An aspartate on one of the target's helices stood out at this site, ringed by antibody side chains that were variously hydrophobic, polar and positively charged. The target was a transcriptional regulator from Alphaproteobacteria containing an HTH-type FeoC domain, and its sequence here may represent just one domain.

Target sequence: MLILELKKYIMEHPRVSLLEITKKFNLSGEQARNMLDHWVERGKLDRFKPTQICGGCKCVNDECLVLSMELYTWNKV

The binder was an antibody Fv with a heavy chain (HC) and a light chain (LC), each numbered sequentially.

Starting design: VH: EVQLQQSGAELVKPGASVKLSCTASGFIIEDNLIHWVKQRPEQGLEWIGRILPVLGNIKYDPKFQGKATITADTSSNSAYLQLSSLTSEDTAVYYCSRWQVFRGLAYWGQGTLVTVSA VL: DIQMTQSPSSLSASLGGKVTITCKASQDVRNYLAWYQHKPGKGPRLLIHYASNLAPGIPSRFSGSGSGRDYSFSISNLEPEDIATYYCLQQYILNTFGGGTKLEIK

Backbone model:
Amino acid sequence: MLILELKKYIMEHPRVSLLEITKKFNLSGEQARNMLDHWVERGKLDRFKPTQICGGCKCVNDECLVLSMELYTWNKV
Amino acid sequence: EVQLQQSGAELVKPGASVKLSCTASGFIIEDNLIHWVKQRPEQGLEWIGRILPVLGNIKYDPKFQGKATITADTSSNSAYLQLSSLTSEDTAVYYCSRWQVFRGLAYWGQGTLVTVSA
Amino acid sequence: DIQMTQSPSSLSASLGGKVTITCKASQDVRNYLAWYQHKPGKGPRLLIHYASNLAPGIPSRFSGSGSGRDYSFSISNLEPEDIATYYCLQQYILNTFGGGTKLEIK
Repeated sequence: MLILELKKYIMEHPRVSLLEITKKFNLSGEQARNMLDHWVERGKLDRFKPTQICGGCKCVNDECLVLSMELYTWNKV
Repeated sequence: EVQLQQSGAELVKPGASVKLSCTASGFIIEDNLIHWVKQRPEQGLEWIGRILPVLGNIKYDPKFQGKATITADTSSNSAYLQLSSLTSEDTAVYYCSRWQVFRGLAYWGQGTLVTVSA
Repeated sequence: DIQMTQSPSSLSASLGGKVTITCKASQDVRNYLAWYQHKPGKGPRLLIHYASNLAPGIPSRFSGSGSGRDYSFSISNLEPEDIATYYCLQQYILNTFGGGTKLEIK
């Protein structure tokens, strides 16, 4: 199931970006964020935006830039 | 409520410079993309450029390189468009817009008329 | 630089009718294509984003379609408030507006 594979991926990769998730799972940014919202709302997943560094991403458009700045970390506590 | 309030109309002489302001309410400009768009009388819309203040990331349409300078001031929650070496071709209404993820340019200011007249 | 060719530049239609406007990009814009309504004295209004998605609050009589370089926008069941100028906007590499389409209702 896609949702379980996504969960496993995030748990195995600290600080994964929304952009990485869209590429790995062939999802739109909106589709990916909608799937992640369930875990964020329940406190299982931390969502944050770094204010200075987006990991050096060279993006062709604004959506790519914004998605590269939205990071996720699984909350193991 | 998200709003973008633009500065008032400007009447300026050729060769001068003008600085237009766009002040946000209902959101913090620092982590939001602000775009600028030109609309000439009886002409279409032209994209000028945009800024992401937190990164200092600015892009321009090549046609506006050297004409336009986009800046932001996070302490006043405002973005600015400066136009230099004004000519009659710069007479237009100028809009600022907030880019919204997955929606694009969804929120717009009311526009500022700049009139360049001898 | 991506160029956008919008047609027609103007059109006239009857209340209750349907109109279609097209935009052609000089290269693939990957569905990063939006449609805007612009009326004098107001900022542009987002109608369609990502080629086919209605913006919040926009009636379903507005629609968009297309992919690659070729995009279409339609208004069905035309109403008097639809008198405006309509623009496509590509947002794949920088941003480029189409030339606009001035809609009149006779």

The aspartate was target Asp62, and the site also took in neighboring helices and loops. All structures were modelled, and every effect on binding came from calculation rather than experiment. Each mutant was built on, and compared with, the best design so far, called the baseline.

## HC Val101Leu/Phe102Tyr

Both mutations fell in CDR-H3, where Val101 rested on target Val66 and Phe102 lay against target Gly29, Glu30, Arg33 and Leu67. Predicted binding was reduced.

Leu101 shifted to target Leu67. Tyr102 hydrogen-bonded to the backbone of target Gly29 and Glu30 and touched Glu63, but left Arg33 and Leu67. The salt bridge from HC Arg103 to target Glu30 also disappeared. The new hydrogen bonds apparently did not repay these losses.

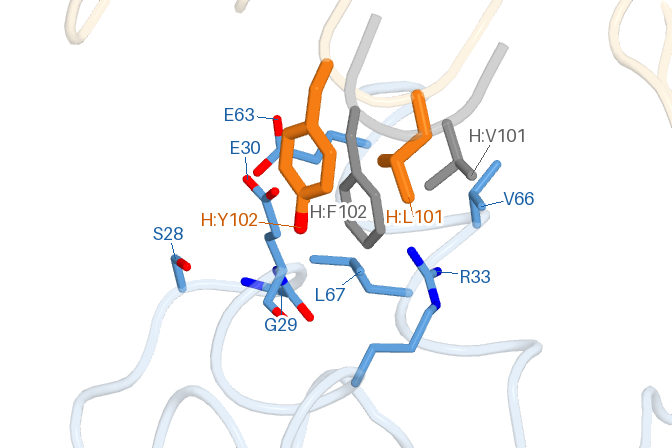
HC Val101Leu/Phe102Tyr near target Gly29, Glu30, Arg33, Val66 and Leu67, with old side chains gray, new ones orange and target residues blue. Dashes in these pictures mark polar contacts in a single prediction; the text follows the consensus of the predictions, so the two can differ.

## HC Leu33His/Trp99Asn and LC Leu94Trp

HC Leu33 in CDR-H1 touched target Asp62, while HC Trp99 in CDR-H3 covered Asp62, Glu63 and Val66. LC Leu94 in CDR-L3 only grazed target Val60. The mutant ranked far worse.

No reliable model of the complex emerged. Putting polar side chains in place of hydrophobic ones may have removed important packing, although the bulky LC tryptophan could also have interfered.

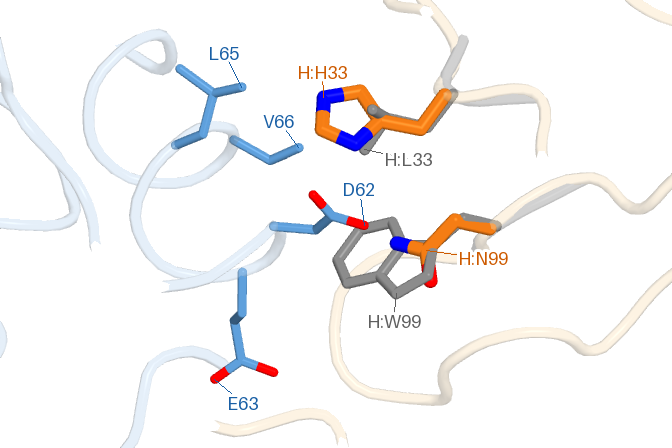
HC Leu33His/Trp99Asn, laid onto the baseline pose, beside target Asp62, Glu63, Leu65 and Val66.

## HC Leu33Tyr/Phe102Asp and LC Tyr32Glu

This mutant altered HC Leu33 beside target Asp62, HC Phe102 on the patch around target Gly29 and Leu67, and LC Tyr32 of CDR-L1, which leaned on target Glu63. It came out far behind in the prediction.

Its position on the target could not be established with confidence. Charge repulsion was a plausible cause, since the new carboxylates replaced rings that had faced target Glu30 and Glu63, but no mutation was tested separately.

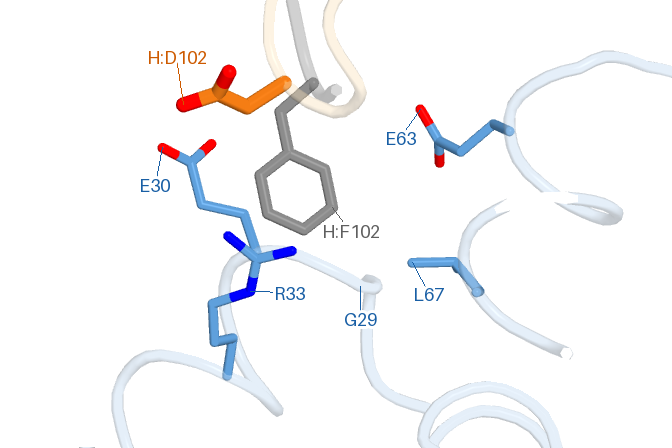
HC Phe102Asp, superimposed on the baseline pose, with target Gly29, Glu30, Arg33, Glu63 and Leu67.

## HC His35Asn/Arg50His

His35 in CDR-H1 formed a hydrogen bond with target Asp62, and Arg50 in CDR-H2 formed a salt bridge with it. Replacing both was computed to be strongly unfavorable.

The modelling gave no dependable binding mode. A carboxylate enclosed in an interface needs partners to replace the water it loses, and a small asparagine with a mostly neutral histidine probably supplied them poorly.

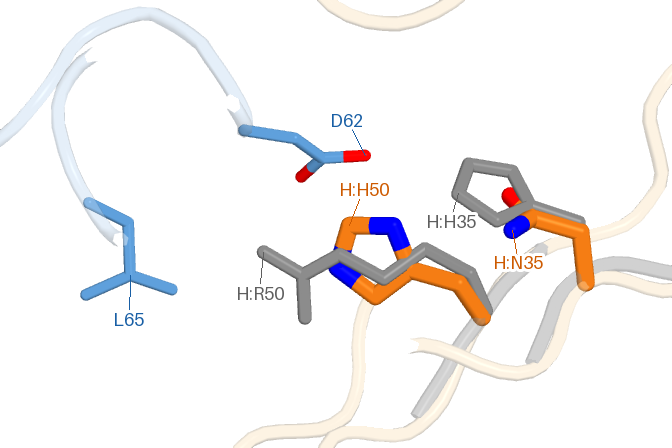
HC His35Asn/Arg50His, placed on the baseline pose, next to target Asp62 and Leu65.

## HC Trp99Phe and LC Tyr92Ser

HC Trp99 spanned target Asp62, Glu63 and Val66, and LC Tyr92 in CDR-L3 sat against target Val60. Predicted binding was improved, and both mutations entered the baseline.

HC Phe99 kept the tryptophan's partners, while LC Ser92 only brushed target Val60 and Asn61. HC Phe102 additionally reached target Glu63. Smaller side chains may have let the loops settle more closely, though the benefit could not be assigned to either mutation.

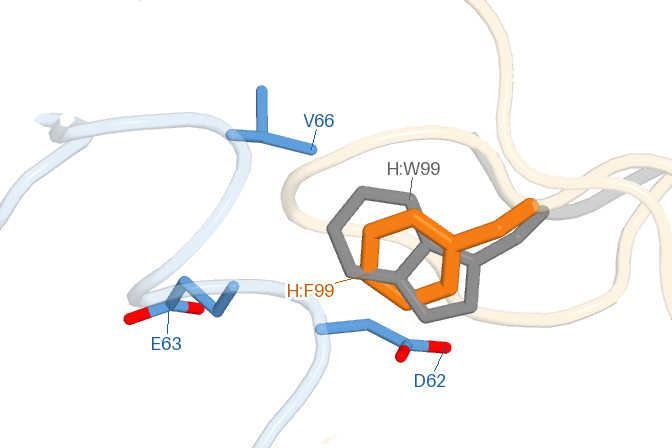
HC Trp99Phe against target Asp62, Glu63 and Val66.

## LC Tyr32His

In the new baseline, LC Tyr32 both packed against target Glu63 and hydrogen-bonded to it. With histidine there, predicted binding was essentially unchanged, and tyrosine was retained.

His32 made only marginal contact with the glutamate. The lost hydrogen bond thus seemed to be worth little, perhaps because water could take its place.

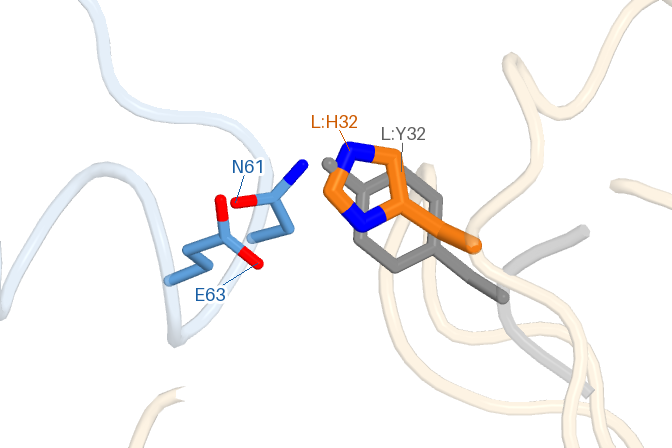
LC Tyr32His near target Asn61 and Glu63.

## HC Asp31Glu/Arg50Tyr/Leu55Val

Asp31 in CDR-H1 was salt-bridged to target Lys49, as Arg50 was to target Asp62. Leu55 in CDR-H2 touched target Met69. This combination ranked worse.

Glu31 preserved the bridge to Lys49, and Val55 kept Met69 while adding target Ile53. Tyr50, however, lay against target Leu65 and offered Asp62 no positive charge. That missing salt bridge was the likeliest explanation.

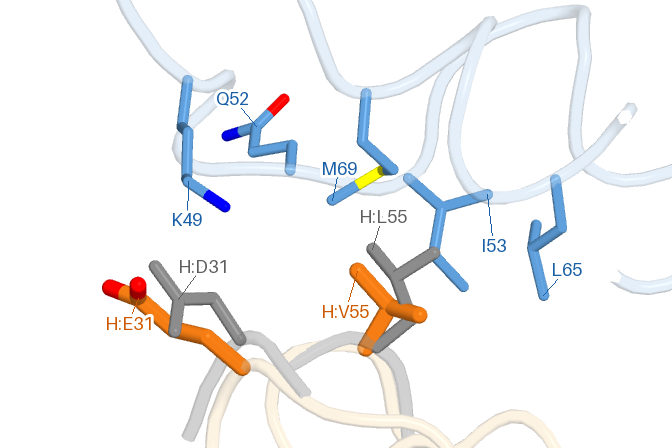
HC Asp31Glu/Leu55Val with target Lys49, Gln52, Ile53, Leu65 and Met69.

## HC Phe102Leu

The ring of Phe102 now contacted target Gly29, Glu30, Arg33, Glu63 and Leu67. Changing it alone to leucine put the mutant far behind in the prediction.

The complex could no longer be modelled confidently. Leucine is also hydrophobic, so shape probably mattered: a flat ring can lie close over a glycine and along the stems of long charged side chains, where a branched group fits less well.

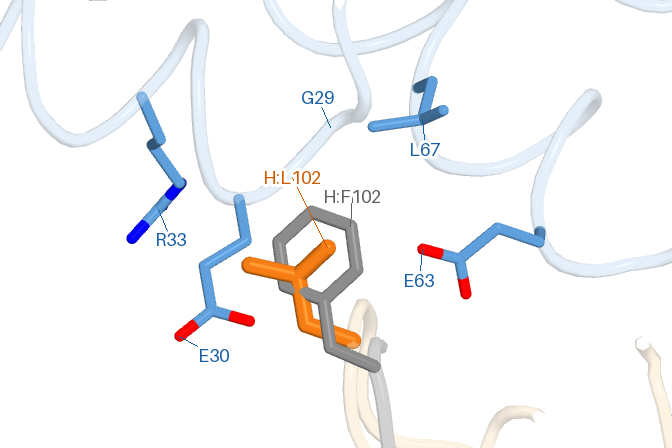
HC Phe102Leu among target Gly29, Glu30, Arg33, Glu63 and Leu67.

## HC Leu55Phe

Leu55 in CDR-H2 had target Met69 as its partner. The mutation to phenylalanine was computed to be favorable and was carried forward.

Phe55 kept Met69 and spread across target loop residues Pro50, Thr51, Gln52 and Ile53. HC Asn57 also came to rest on Ile53. The broader side chain appeared to recruit a stretch of loop that leucine had left largely unused.

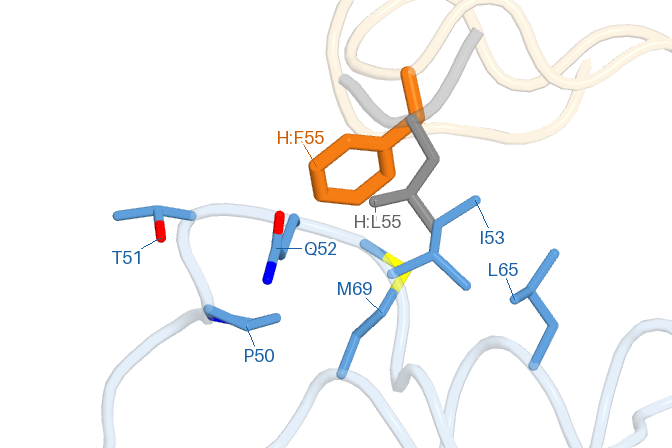
HC Leu55Phe beside target Pro50, Thr51, Gln52, Ile53 and Met69.

## HC Asp31Met/Asn32Gln/Val54Lys

Asp31 held its salt bridge to target Lys49, whereas Asn32 in CDR-H1 and Val54 in CDR-H2 had no lasting contact with the target. The mutant came out ahead in the prediction and became the baseline.

Met31 packed against target Lys49 and Met69, Gln32 still lacked a steady partner, and Lys54 skimmed target Pro50. HC Leu33 took over target Leu65 from HC Leu52, HC Phe55 lost Met69, and LC Ser92 lost a backbone hydrogen bond to target Asn61. Hydrophobic packing by methionine may have outweighed the salt bridge, but its contribution was not isolated.

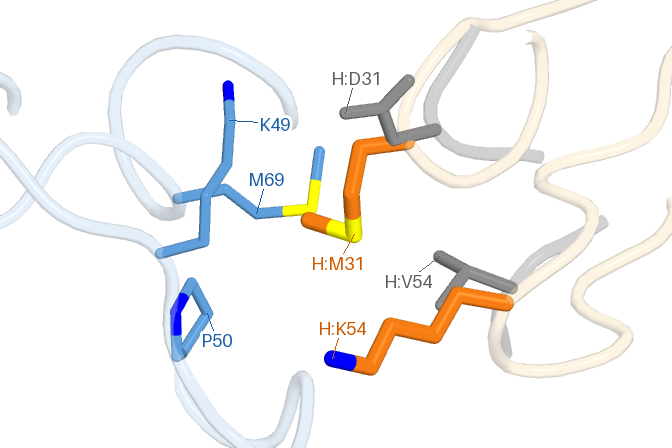
HC Asp31Met/Val54Lys near target Lys49, Pro50 and Met69.

## HC Phe55Leu

Phe55 lay along target Thr51, Gln52 and Ile53, and this mutation restored the starting leucine. Predicted binding was reduced, so phenylalanine stayed.

Leu55 reached only Ile53, and HC Met31 lost target Met69. The reversal supported the idea that covering this loop was valuable, even with different neighbors on the binder.

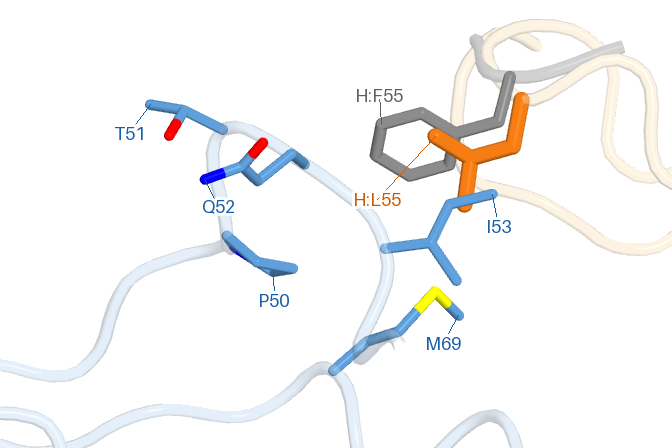
HC Phe55Leu alongside target Pro50, Thr51, Gln52, Ile53 and Met69.

## HC Arg50Tyr/Phe55Trp/Arg103Ile

Arg50 and Arg103 formed salt bridges with target Asp62 and Glu30, respectively, while Phe55 covered target Thr51 through Ile53. The mutant ranked much worse.

Tyr50 merely packed against target Asp62 and Leu65, and Ile103 found no stable partner. Trp55 extended to target Pro50 and Met69, although HC Asn57 left Ile53. Removing both charge pairs probably dominated, leaving the merit of tryptophan itself unresolved.

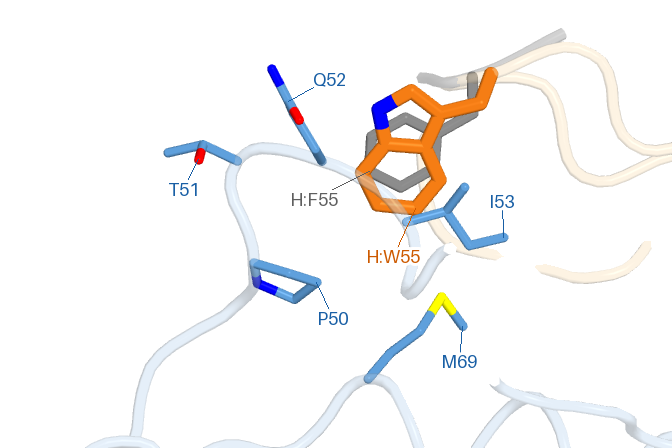
HC Phe55Trp with target Pro50, Thr51, Gln52, Ile53 and Met69.

## HC Leu52Val/Val101Tyr

Leu52 in CDR-H2 touched target Met69, and Val101 touched target Val66. Together the mutations were computed to be unfavorable.

Val52 retained Met69. Tyr101 left Val66, hydrogen-bonded to the backbone of target Gly29, and packed against Gly29, Glu30, Glu63 and Leu67. HC Phe102 meanwhile lost Gly29 and Leu67. Despite some added contacts elsewhere, the tyrosine seemed to compete with its neighbor for the same patch.

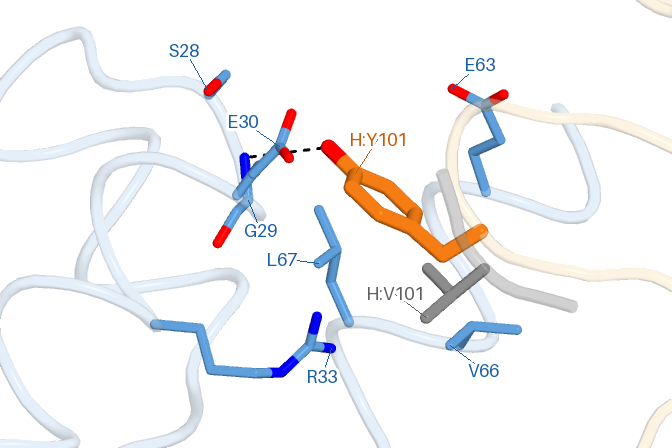
HC Val101Tyr near target Gly29, Glu30, Glu63, Val66 and Leu67.

## HC Arg50His

Here Arg50, the salt-bridge partner of target Asp62, was changed alone, with HC His35 intact. The mutant came out behind in the prediction.

His50 still hydrogen-bonded to Asp62. Contacts appeared with target Val60, Asn61 and Leu65, while HC Asn57 lost target Ile53. A hydrogen bond was apparently a poor substitute for arginine's charge and reach, consistent with the setbacks in every other mutant that replaced it.

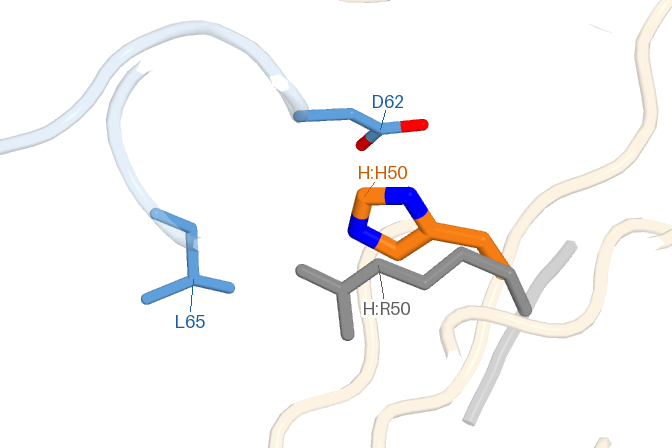
HC Arg50His beside target Asp62 and Leu65.

## LC Gln91His

Gln91 in CDR-L3 made only glancing contact with target Asn61. The histidine mutant ranked about the same, and the baseline was kept.

His91 was similarly peripheral. LC Ser92 regained its backbone hydrogen bond to Asn61 and LC Ile93 touched target Val60, but these additions brought no evident benefit.

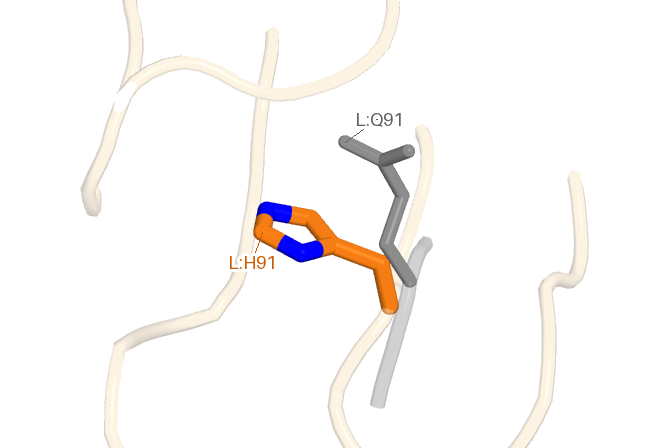
LC Gln91His, with no target residue close enough to be drawn.

## The resulting design

The best design carried HC Asp31Met/Asn32Gln/Val54Lys/Leu55Phe/Trp99Phe and LC Tyr92Ser. It ranked far better than the start, with moderate confidence in its predicted interface.

Final design: VH: EVQLQQSGAELVKPGASVKLSCTASGFIIEMQLIHWVKQRPEQGLEWIGRILPKFGNIKYDPKFQGKATITADTSSNSAYLQLSSLTSEDTAVYYCSRFQVFRGLAYWGQGTLVTVSA VL: DIQMTQSPSSLSASLGGKVTITCKASQDVRNYLAWYQHKPGKGPRLLIHYASNLAPGIPSRFSGSGSGRDYSFSISNLEPEDIATYYCLQQSILNTFGGGTKLEIK

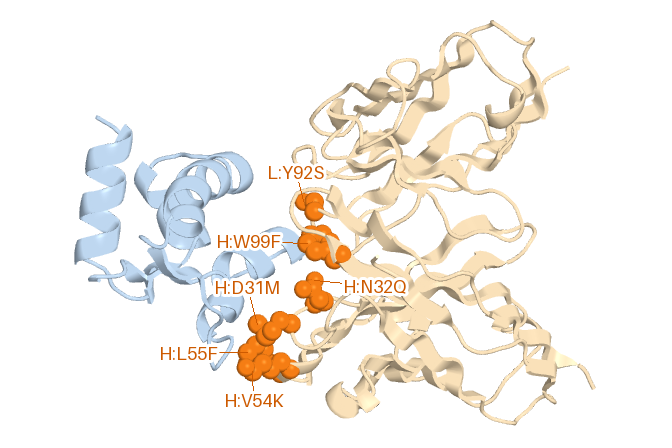
The whole final complex, with the target pale blue, the binder pale orange and side chains that differ from the start as orange spheres.

## What the target wanted

The predictions favored an interface carried mainly by the heavy chain. Target Asp62 was best served by arginine at HC 50, accompanied by a hydrogen bond from HC His35. The patch around target Gly29, Arg33 and Leu67 called for phenylalanine at HC 102, flanked by a compact Val101 on target Val66 and a positive Arg103 at target Glu30, though neither neighbor was tested alone.

Phenylalanine was also preferred to leucine at HC 55, against the target loop from Thr51 to Ile53. With less certainty, the predictions favored phenylalanine at HC 99 and methionine at HC 31. LC positions 32 and 91 tolerated histidine without gain.

The changes to avoid were removing the charge at HC 50, replacing or crowding the ring at HC 102, and probably placing acidic side chains opposite target Glu30 and Glu63.